The starting design is a 69-residue minibinder that lays its strands and loops against the surface loops of its target, a YbhB/YbcL family Raf kinase inhibitor-like protein from Hyphomicrobiales.

Target: MAFTLTSPAFANGALLPSRYARHGENLSPPLAWSNPPPDTRSFVLILEDPDAPAPSFRHWVIYDIPHERRHLPEGGSSGAAVEGLPHAVNGFRNAHYDGPAPPPGDPPHTYRFRLLALGIAHLGLDGQPSAAQVWDVARENILSEAELTATFRR

Starting binder: HKYRTIIYVIPKDEKQKKELEKLFKKFNLEVDFQDNIFFYDGLLTKEEVKKVYKALKELGAWFIMDVED

Here is the predicted structure of the unmutated complex.
């Protein structure tokens, strides 16, 4: 059975509801996943814009997600205080979720949620790491990856 | 009236980075550059926002632009 990432709020490839966009309510969307590899010790979640030039622009980075976890609640990464799960500094220079903010008038942009199942329990990062620091450690420990895609235009 | 305007731009290459630097100087935008991302956070009129948006589109830049209501 495949390692799968879904959202109760939108289907894969669908338009992201405006409440999750930065100009809307800027709420983190709810996510659910199933069938991670048996040896999974933690997860990393990354939201990125695949059309941004390298290095990627990342909207949301959670690391050291406990291996027991199968859900993230709506709004759990939103607002001034983020509780429970460690977040990296995103492209907006915040340690929380920041939703899509494509320029008005552009065609829809694609946003990729990537859930990385890792063979280690902790990345060993201290303080407030950058998204790049999280990626540099995570990418060497990936057992499997699940993806969920959304589009958005303003 | 002025609106808080936040802009993020990632240059595609060194040529576009120099074009963006000239653009930001032309509009007197004080930008920060870190991790290959230009960052601006300031107050612009609607007319200034429109001109900056058009100039960025003409360069073919990838950017984020968030204007507070």
């Amino acid at each position: 059975m495949a390692f799968t990432l879904t959202s109760p709020a939108f289907a894969n490839g669908a338009l992201l509801p405006s409440r999750y966009a930065r100009h809307g309510e800027n709420l983190s969307p709810p996510l659910a996943w199933s069938n991670p590899p048996p040896d999974t010790r933690s997860f990393v979640l990354i939201l990125e814009d695949p059309d941004a030039p390298a290095p990627s622009f990342r909207h949301w980075v959670i690391y050291d997600i406990p291996h027991e976890r199968r859900h993230l609640p709506e709004g759990g990464s939103s607002g001034a205080a983020v509780e429970g799960l460690p977040h990296a500094v995103n492209g907006f220079r915040n340690a929380h979720y920041d939703g899509p903010a494509p320029p008005p008038g552009d065609p829809p942009h694609t946003y990729r949620f990537r859930l990385l199942a890792l063979g280690i329990a902790h990345l060993g990062l201290d303080g407030q790491p950058s998204a790049a620091q999280v990626w540099d450690v995570a990418r060497e420990n990936i057992l499997s990856e699940a993806e969920l895609t959304a589009t958005f235009r303003r | 009236h002025k609106y808080r305007t936040i802009i993020y731009v990632i240059p595609k290459d060194e040529k576009q980075k120099k074009e963006l630097e000239k653009l930001f100087k032309k509009f007197n935008l004080e930008v920060d550059f870190q991790d290959n991302i230009f960052f601006y956070d300031g107050l612009l009129t609607k007319e200034e926002v429109k001109k900056v948006y058009k100039a960025l589109k003409e360069l073919g830049a990838w950017f984020i632009m968030d204007v507070e209501d």

Binder Tyr8, Ile10, Ile37, Trp62 and Ile64 gather around target Phe57. Binder Asp32, Lys57 and Asp66 form salt bridges with target Arg93, Asp106 and Arg22, respectively.

All structures and binding effects here are computed predictions, not laboratory measurements. Each candidate alters the binder that is the running best, and only improvements carry forward.

## Candidate 1

Would you expect glutamate 30 to proline, at a loop position without steady target contact, to destabilise the complex?

Result: No, the complex is predicted to be stabilised, and the substitution carries forward. Proline makes no steady contact either, but may stiffen the loop.

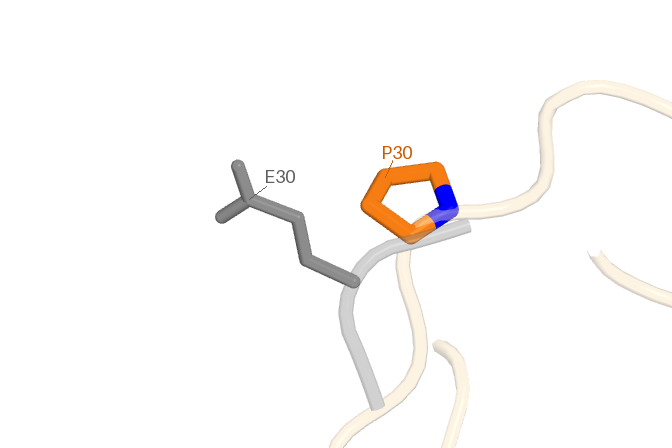
Glutamate 30 to proline, old side chain gray and new orange, with no target residue (blue in close-ups) near enough to draw. Each close-up shows one of several predicted models, with close polar atoms joined by dashes; some don't hold up in repeat predictions, and the text doesn't count them.

## Candidate 2

Binder Asp32 pairs with target Arg93, and binder Asp66 with target Arg22 and Arg154. Could aspartate 32 to glycine with aspartate 66 to tyrosine cost some grip?

Result: Yes, the predicted grip loosens. Tyrosine rests against target Arg22 and His23, probably a poor exchange for the salt bridges both positions lose.

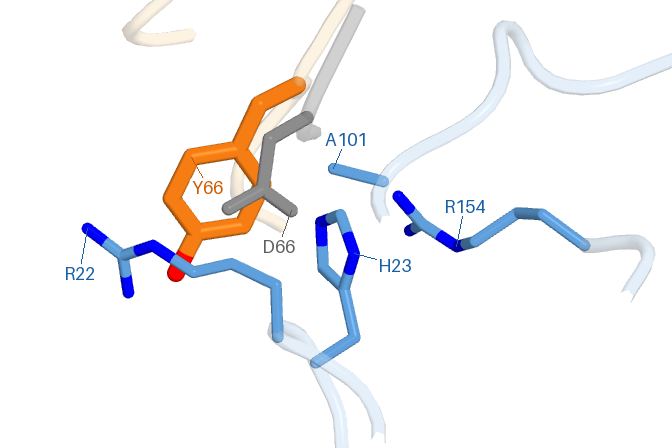
Aspartate 66 to tyrosine, with target Arg22, His23 and Arg154.

## Candidate 3

Binder Lys12 touches target Pro53, while binder Asp69 engages target His23 and Arg154. Would lysine 12 to arginine with aspartate 69 to valine bind weaker or stronger?

Result: Weaker, the prediction says. Arginine still meets target Pro53, but valine loses the aspartate's hydrogen bond and salt bridge, a plausible cause.

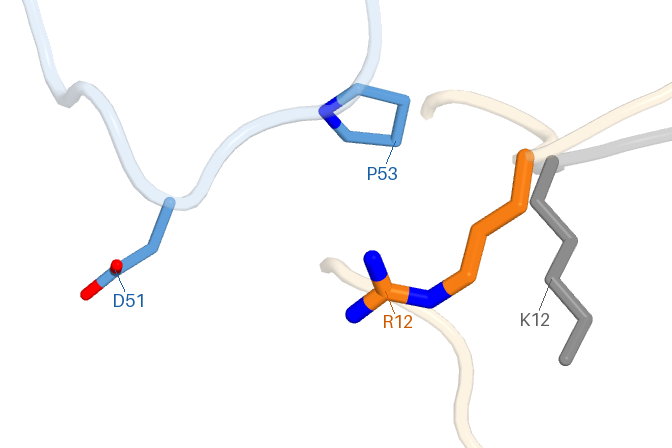
Lysine 12 to arginine, with target Asp51 and Pro53.

## Candidate 4

Binder Gln34 grazes target Arg93. Is binding gained or reduced with glutamine 34 to methionine?

Result: Neither; predicted binding is about unchanged. Methionine lies against target Arg93 and adds a backbone hydrogen bond, without evident benefit.

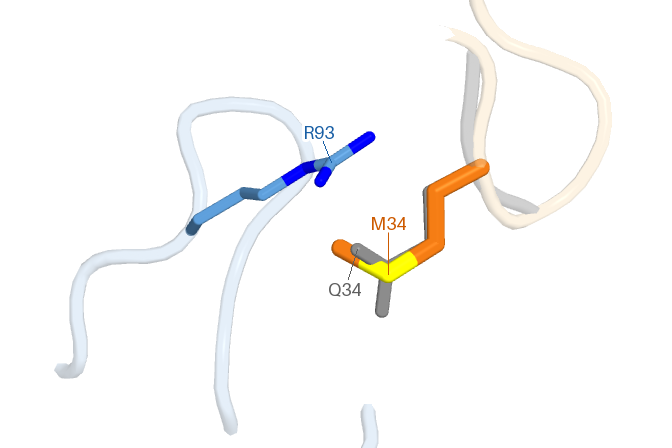
Glutamine 34 to methionine, with target Arg93.

## Candidate 5

Binder Phe63 rests on target Pro103. Would you expect phenylalanine 63 to leucine to destabilise the complex?

Result: Yes, the modelled complex is destabilised. Leucine keeps the contact, but an aromatic face may suit the proline ring better.

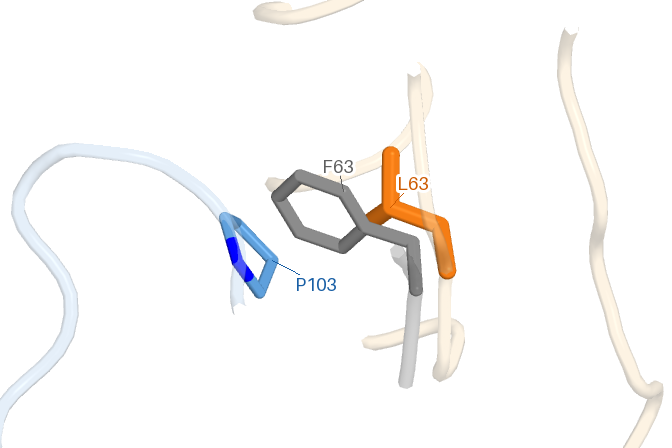
Phenylalanine 63 to leucine, with target Pro103.

## Candidate 6

Binder Pro11 brushes target Pro53, and binder Asp69 holds target His23 and Arg154. Could proline 11 to alanine with aspartate 69 to proline cost some grip?

Result: Yes, the predicted grip loosens sharply. The new proline touches target His23, but the aspartate's hydrogen bond and salt bridge vanish, which may contribute.

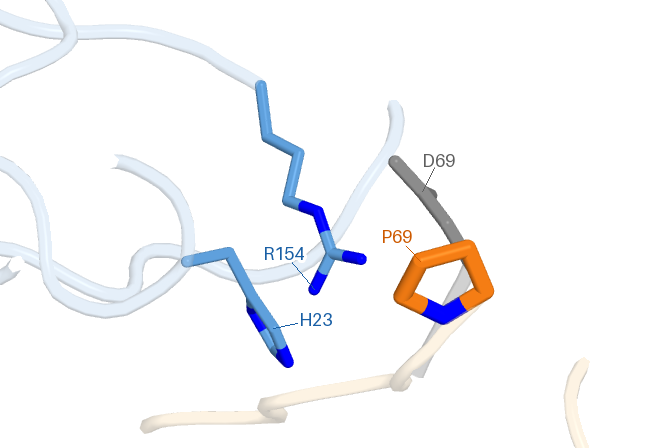
Aspartate 69 to proline, with target His23 and Arg154.

## Candidate 7

Binder Asp66 bridges target Arg22 and Arg154, and binder Glu68 skims the latter. Would aspartate 66 to threonine with glutamate 68 to glycine bind weaker or stronger?

Result: Much weaker, as modelled. Threonine hydrogen-bonds to target Arg22 but cannot form salt bridges, and glycine may loosen the strand.

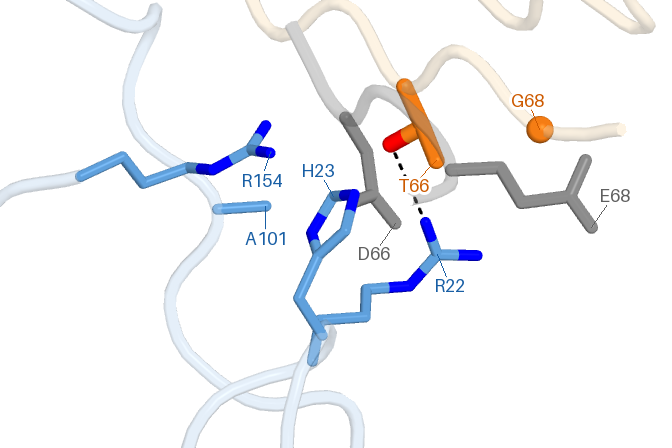
Aspartate 66 to threonine and glutamate 68 to glycine, with target Arg22 and Arg154.

## Candidate 8

Binder Lys12 meets target Pro53, and binder Asp32 pairs with target Arg93. Is binding gained or reduced with lysine 12 to tryptophan and aspartate 32 to glutamine?

Result: Greatly reduced, by prediction. Tryptophan covers target Ala52 and Pro53, apparently too little to offset salt bridges lost to target Arg93 and Arg154.

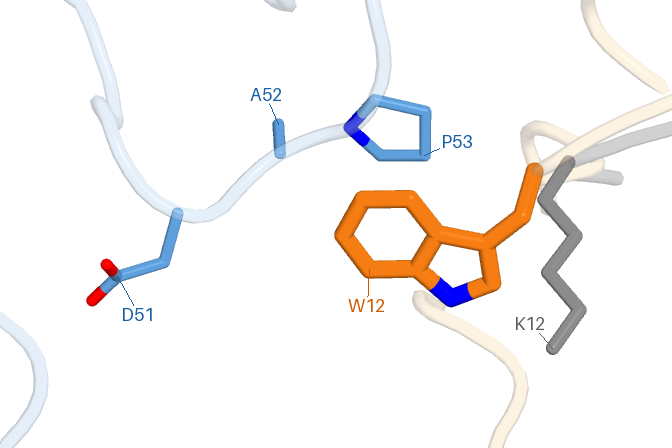
Lysine 12 to tryptophan, with target Ala52 and Pro53.

## Candidate 9

Binder Pro11 scarcely reaches target Pro53. Would you expect proline 11 to lysine to destabilise the complex?

Result: Yes, a large destabilisation is predicted. Lysine makes the same faint contact, so the contacts do not explain it.

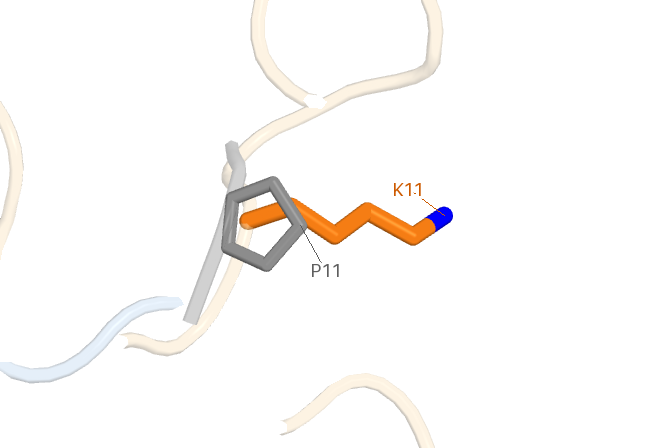
Proline 11 to lysine, with no target residue near enough to draw.

## Candidate 10

Binder Trp62 hydrogen-bonds to target Asp49 and nestles against target Asp51, Ala52, Pro53 and Phe57; binder Asp66 bridges target Arg22 and Arg154. Could tryptophan 62 to arginine with aspartate 66 to glutamate cost some grip?

Result: Yes, the predicted grip loosens greatly, and the binder cannot be placed reliably. Losing the broad tryptophan ring is a plausible cause, though not tested alone.

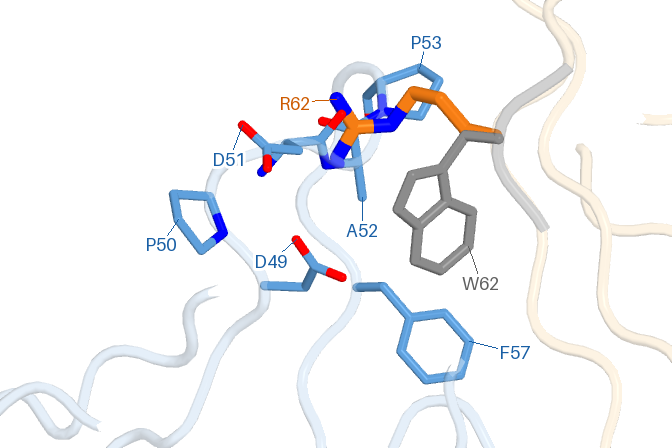
Tryptophan 62 to arginine, laid onto the earlier pose, with target Asp49, Pro53 and Phe57.

## Candidate 11

Binder Asp32 and Asp66 between them engage target Arg93, Arg22 and Arg154. Would aspartate 32 to leucine with aspartate 66 to serine bind weaker or stronger?

Result: Much weaker binding is expected. Leucine makes no steady contact and serine hardly reaches the arginines, suggesting that the charges matter.

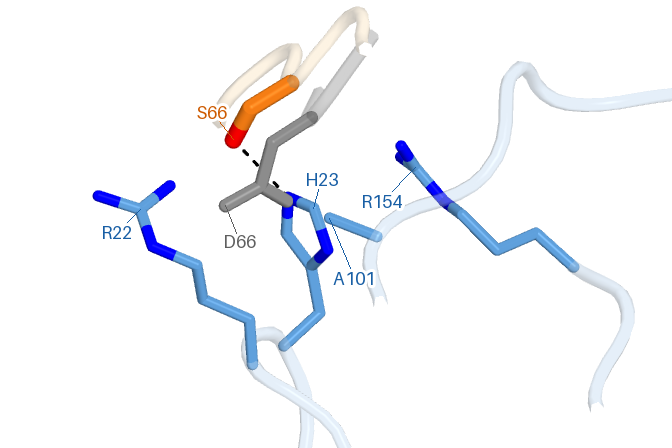
Aspartate 66 to serine, with target Arg22 and Arg154.

## Candidate 12

Binder Pro11 and Asn36 lightly touch target Pro53 and Ala54, respectively. Is binding gained or reduced with proline 11 to alanine and asparagine 36 to glutamine?

Result: Neither; computed binding is roughly equal. Glutamine settles against target Pro55. Alanine seems tolerated, pointing to binder position 69 for the loss in candidate 6.

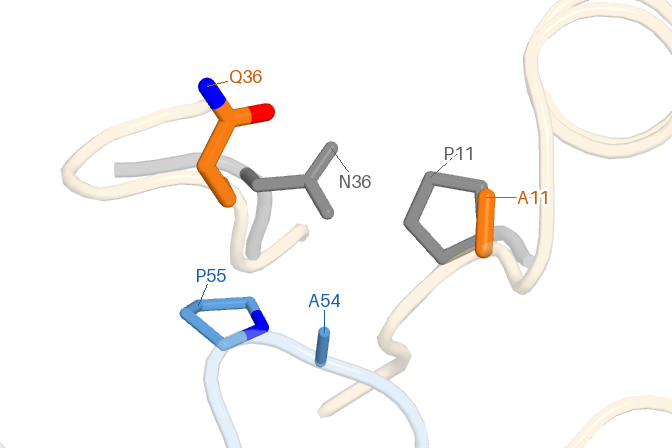
Asparagine 36 to glutamine and proline 11 to alanine, with target Ala54 and Pro55.

## Candidate 13

Binder Ile37 and Phe63 lie against target Phe57 and Pro103, respectively. Would you expect isoleucine 37 to valine with phenylalanine 63 to histidine to destabilise the complex?

Result: Yes, predicted stability falls. Valine falls short of target Phe57, and histidine offers target Pro103 a more polar ring; either could matter.

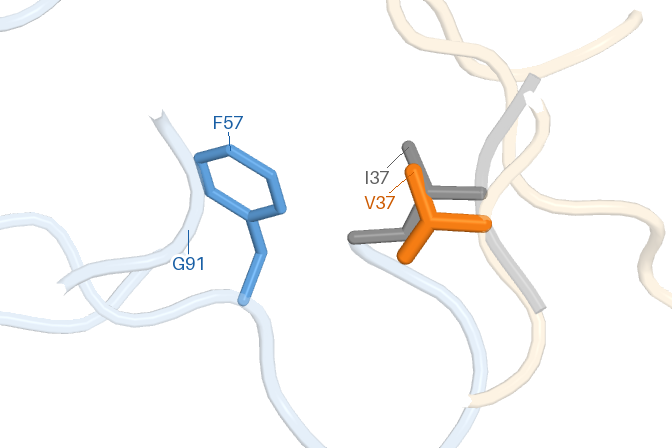
Isoleucine 37 to valine, with target Phe57 and Gly91.

## Candidate 14

Binder Asp32 pairs with target Arg93, and binder Asp66 with target Arg22 and Arg154. Could aspartate 32 to asparagine with aspartate 66 to glutamate cost some grip?

Result: Yes, the modelled grip loosens. Asparagine only hydrogen-bonds to target Arg93, and glutamate keeps target Arg22 but loses Arg154. Both charge and length may count.

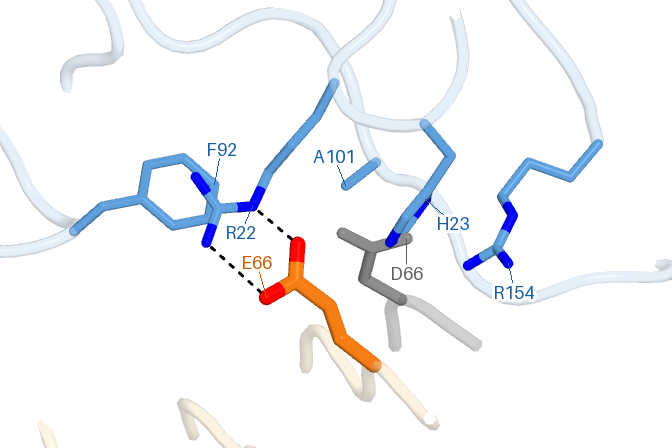
Aspartate 66 to glutamate, with target Arg22, His23 and Arg154.

## Candidate 15

Binder Ile10 sits against target Pro53 and Phe57. Would the isoleucine 10 to glutamate variant bind weaker than the running best, or stronger?

Result: Far weaker, by prediction, with no dependable bound arrangement. This nonpolar patch probably cannot accommodate a charge.

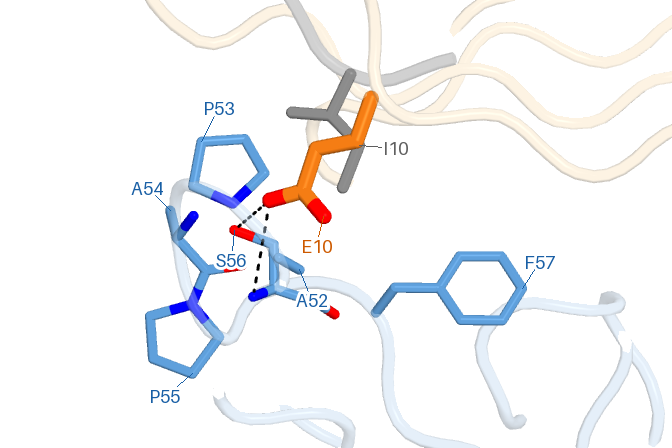
Isoleucine 10 to glutamate, with target Pro53 and Phe57.

## Candidate 16

Binder Ile6 and Glu68 just reach target Arg22 and Arg154, respectively. Is binding gained or reduced with isoleucine 6 to glutamate and glutamate 68 to serine?

Result: Gained, by a large predicted margin, and both substitutions carry forward. The new glutamate forms a salt bridge with target Arg22, while serine makes no steady contact. The bridge may explain the gain, but neither substitution is tested alone.

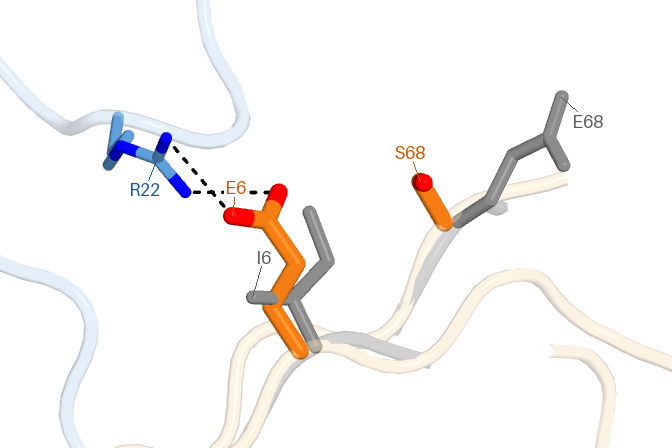
Isoleucine 6 to glutamate and glutamate 68 to serine, with target Arg22.

## Candidate 17

Binder Glu6 now pairs with target Arg22, and binder Gln34 grazes target Arg93. Would you expect glutamate 6 to arginine with glutamine 34 to lysine to destabilise the complex?

Result: Yes, the modelled complex is strongly destabilised. Arginine puts positive charge beside target Arg22, probably turning attraction into repulsion, while lysine only brushes target Arg93.

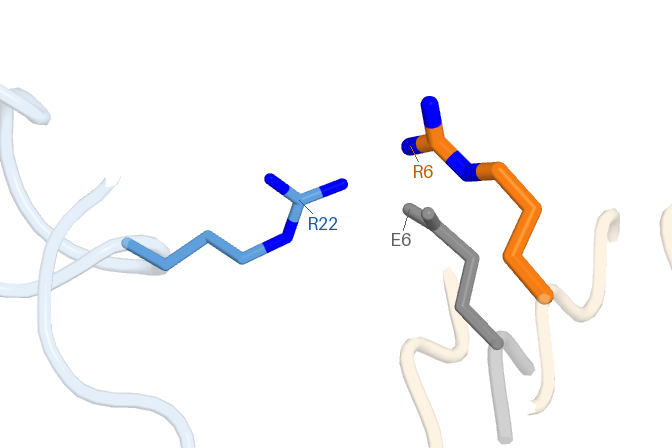
Glutamate 6 to arginine, with target Arg22.

## Candidate 18

Binder Tyr8 contacts target Phe57 and Phe92, and binder Phe39 leans on target Arg93. Could tyrosine 8 to serine with phenylalanine 39 to histidine cost some grip?

Result: Yes, the predicted grip loosens greatly. Histidine still meets target Arg93, but serine gives up most of the aromatic packing, a likely contributor.

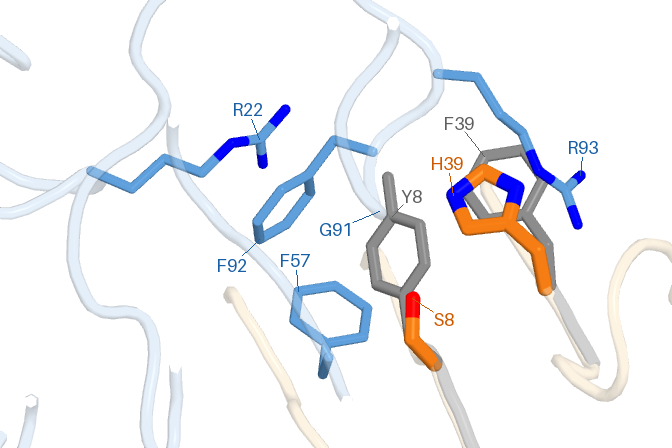
Tyrosine 8 to serine and phenylalanine 39 to histidine, with target Phe57, Phe92 and Arg93.

## What the target wants

The overall best is candidate 16, predicted to bind far better than the start, with a confidently modelled interface. It carries glutamate 30 to proline, isoleucine 6 to glutamate and glutamate 68 to serine.

Final binder: HKYRTEIYVIPKDEKQKKELEKLFKKFNLPVDFQDNIFFYDGLLTKEEVKKVYKALKELGAWFIMDVSD

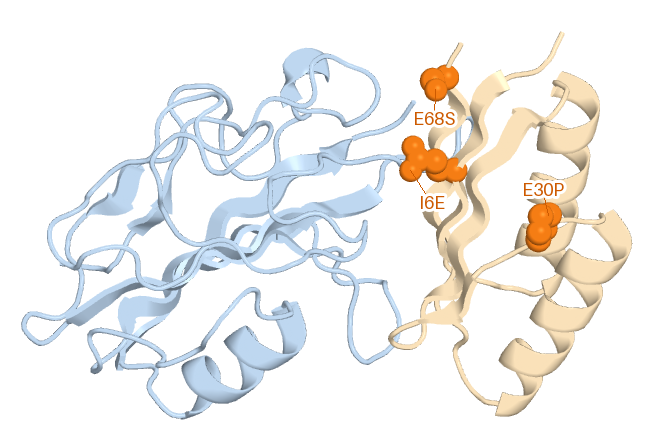
The final complex, target pale blue and binder pale orange, with side chains that differ from the start as orange spheres.

The predictions favor large hydrophobic side chains around target Pro53, Phe57 and Phe92, supplied by binder Tyr8, Ile10, Ile37, Trp62 and Ile64, along with binder Phe63 against target Pro103. They also favor acids facing the target's arginines: binder Glu6 for Arg22, binder Asp32 for Arg93, and binder Asp66 for Arg22 and Arg154. Away from the interface, proline suits binder position 30.

On the binder, they disfavor glutamate at 10, lysine at 11 and leucine at 63. Paired substitutions also argue, less directly, against shrinking the hydrophobic cluster, removing the aspartates at 32, 66 or 69, or placing positive charge beside target Arg22.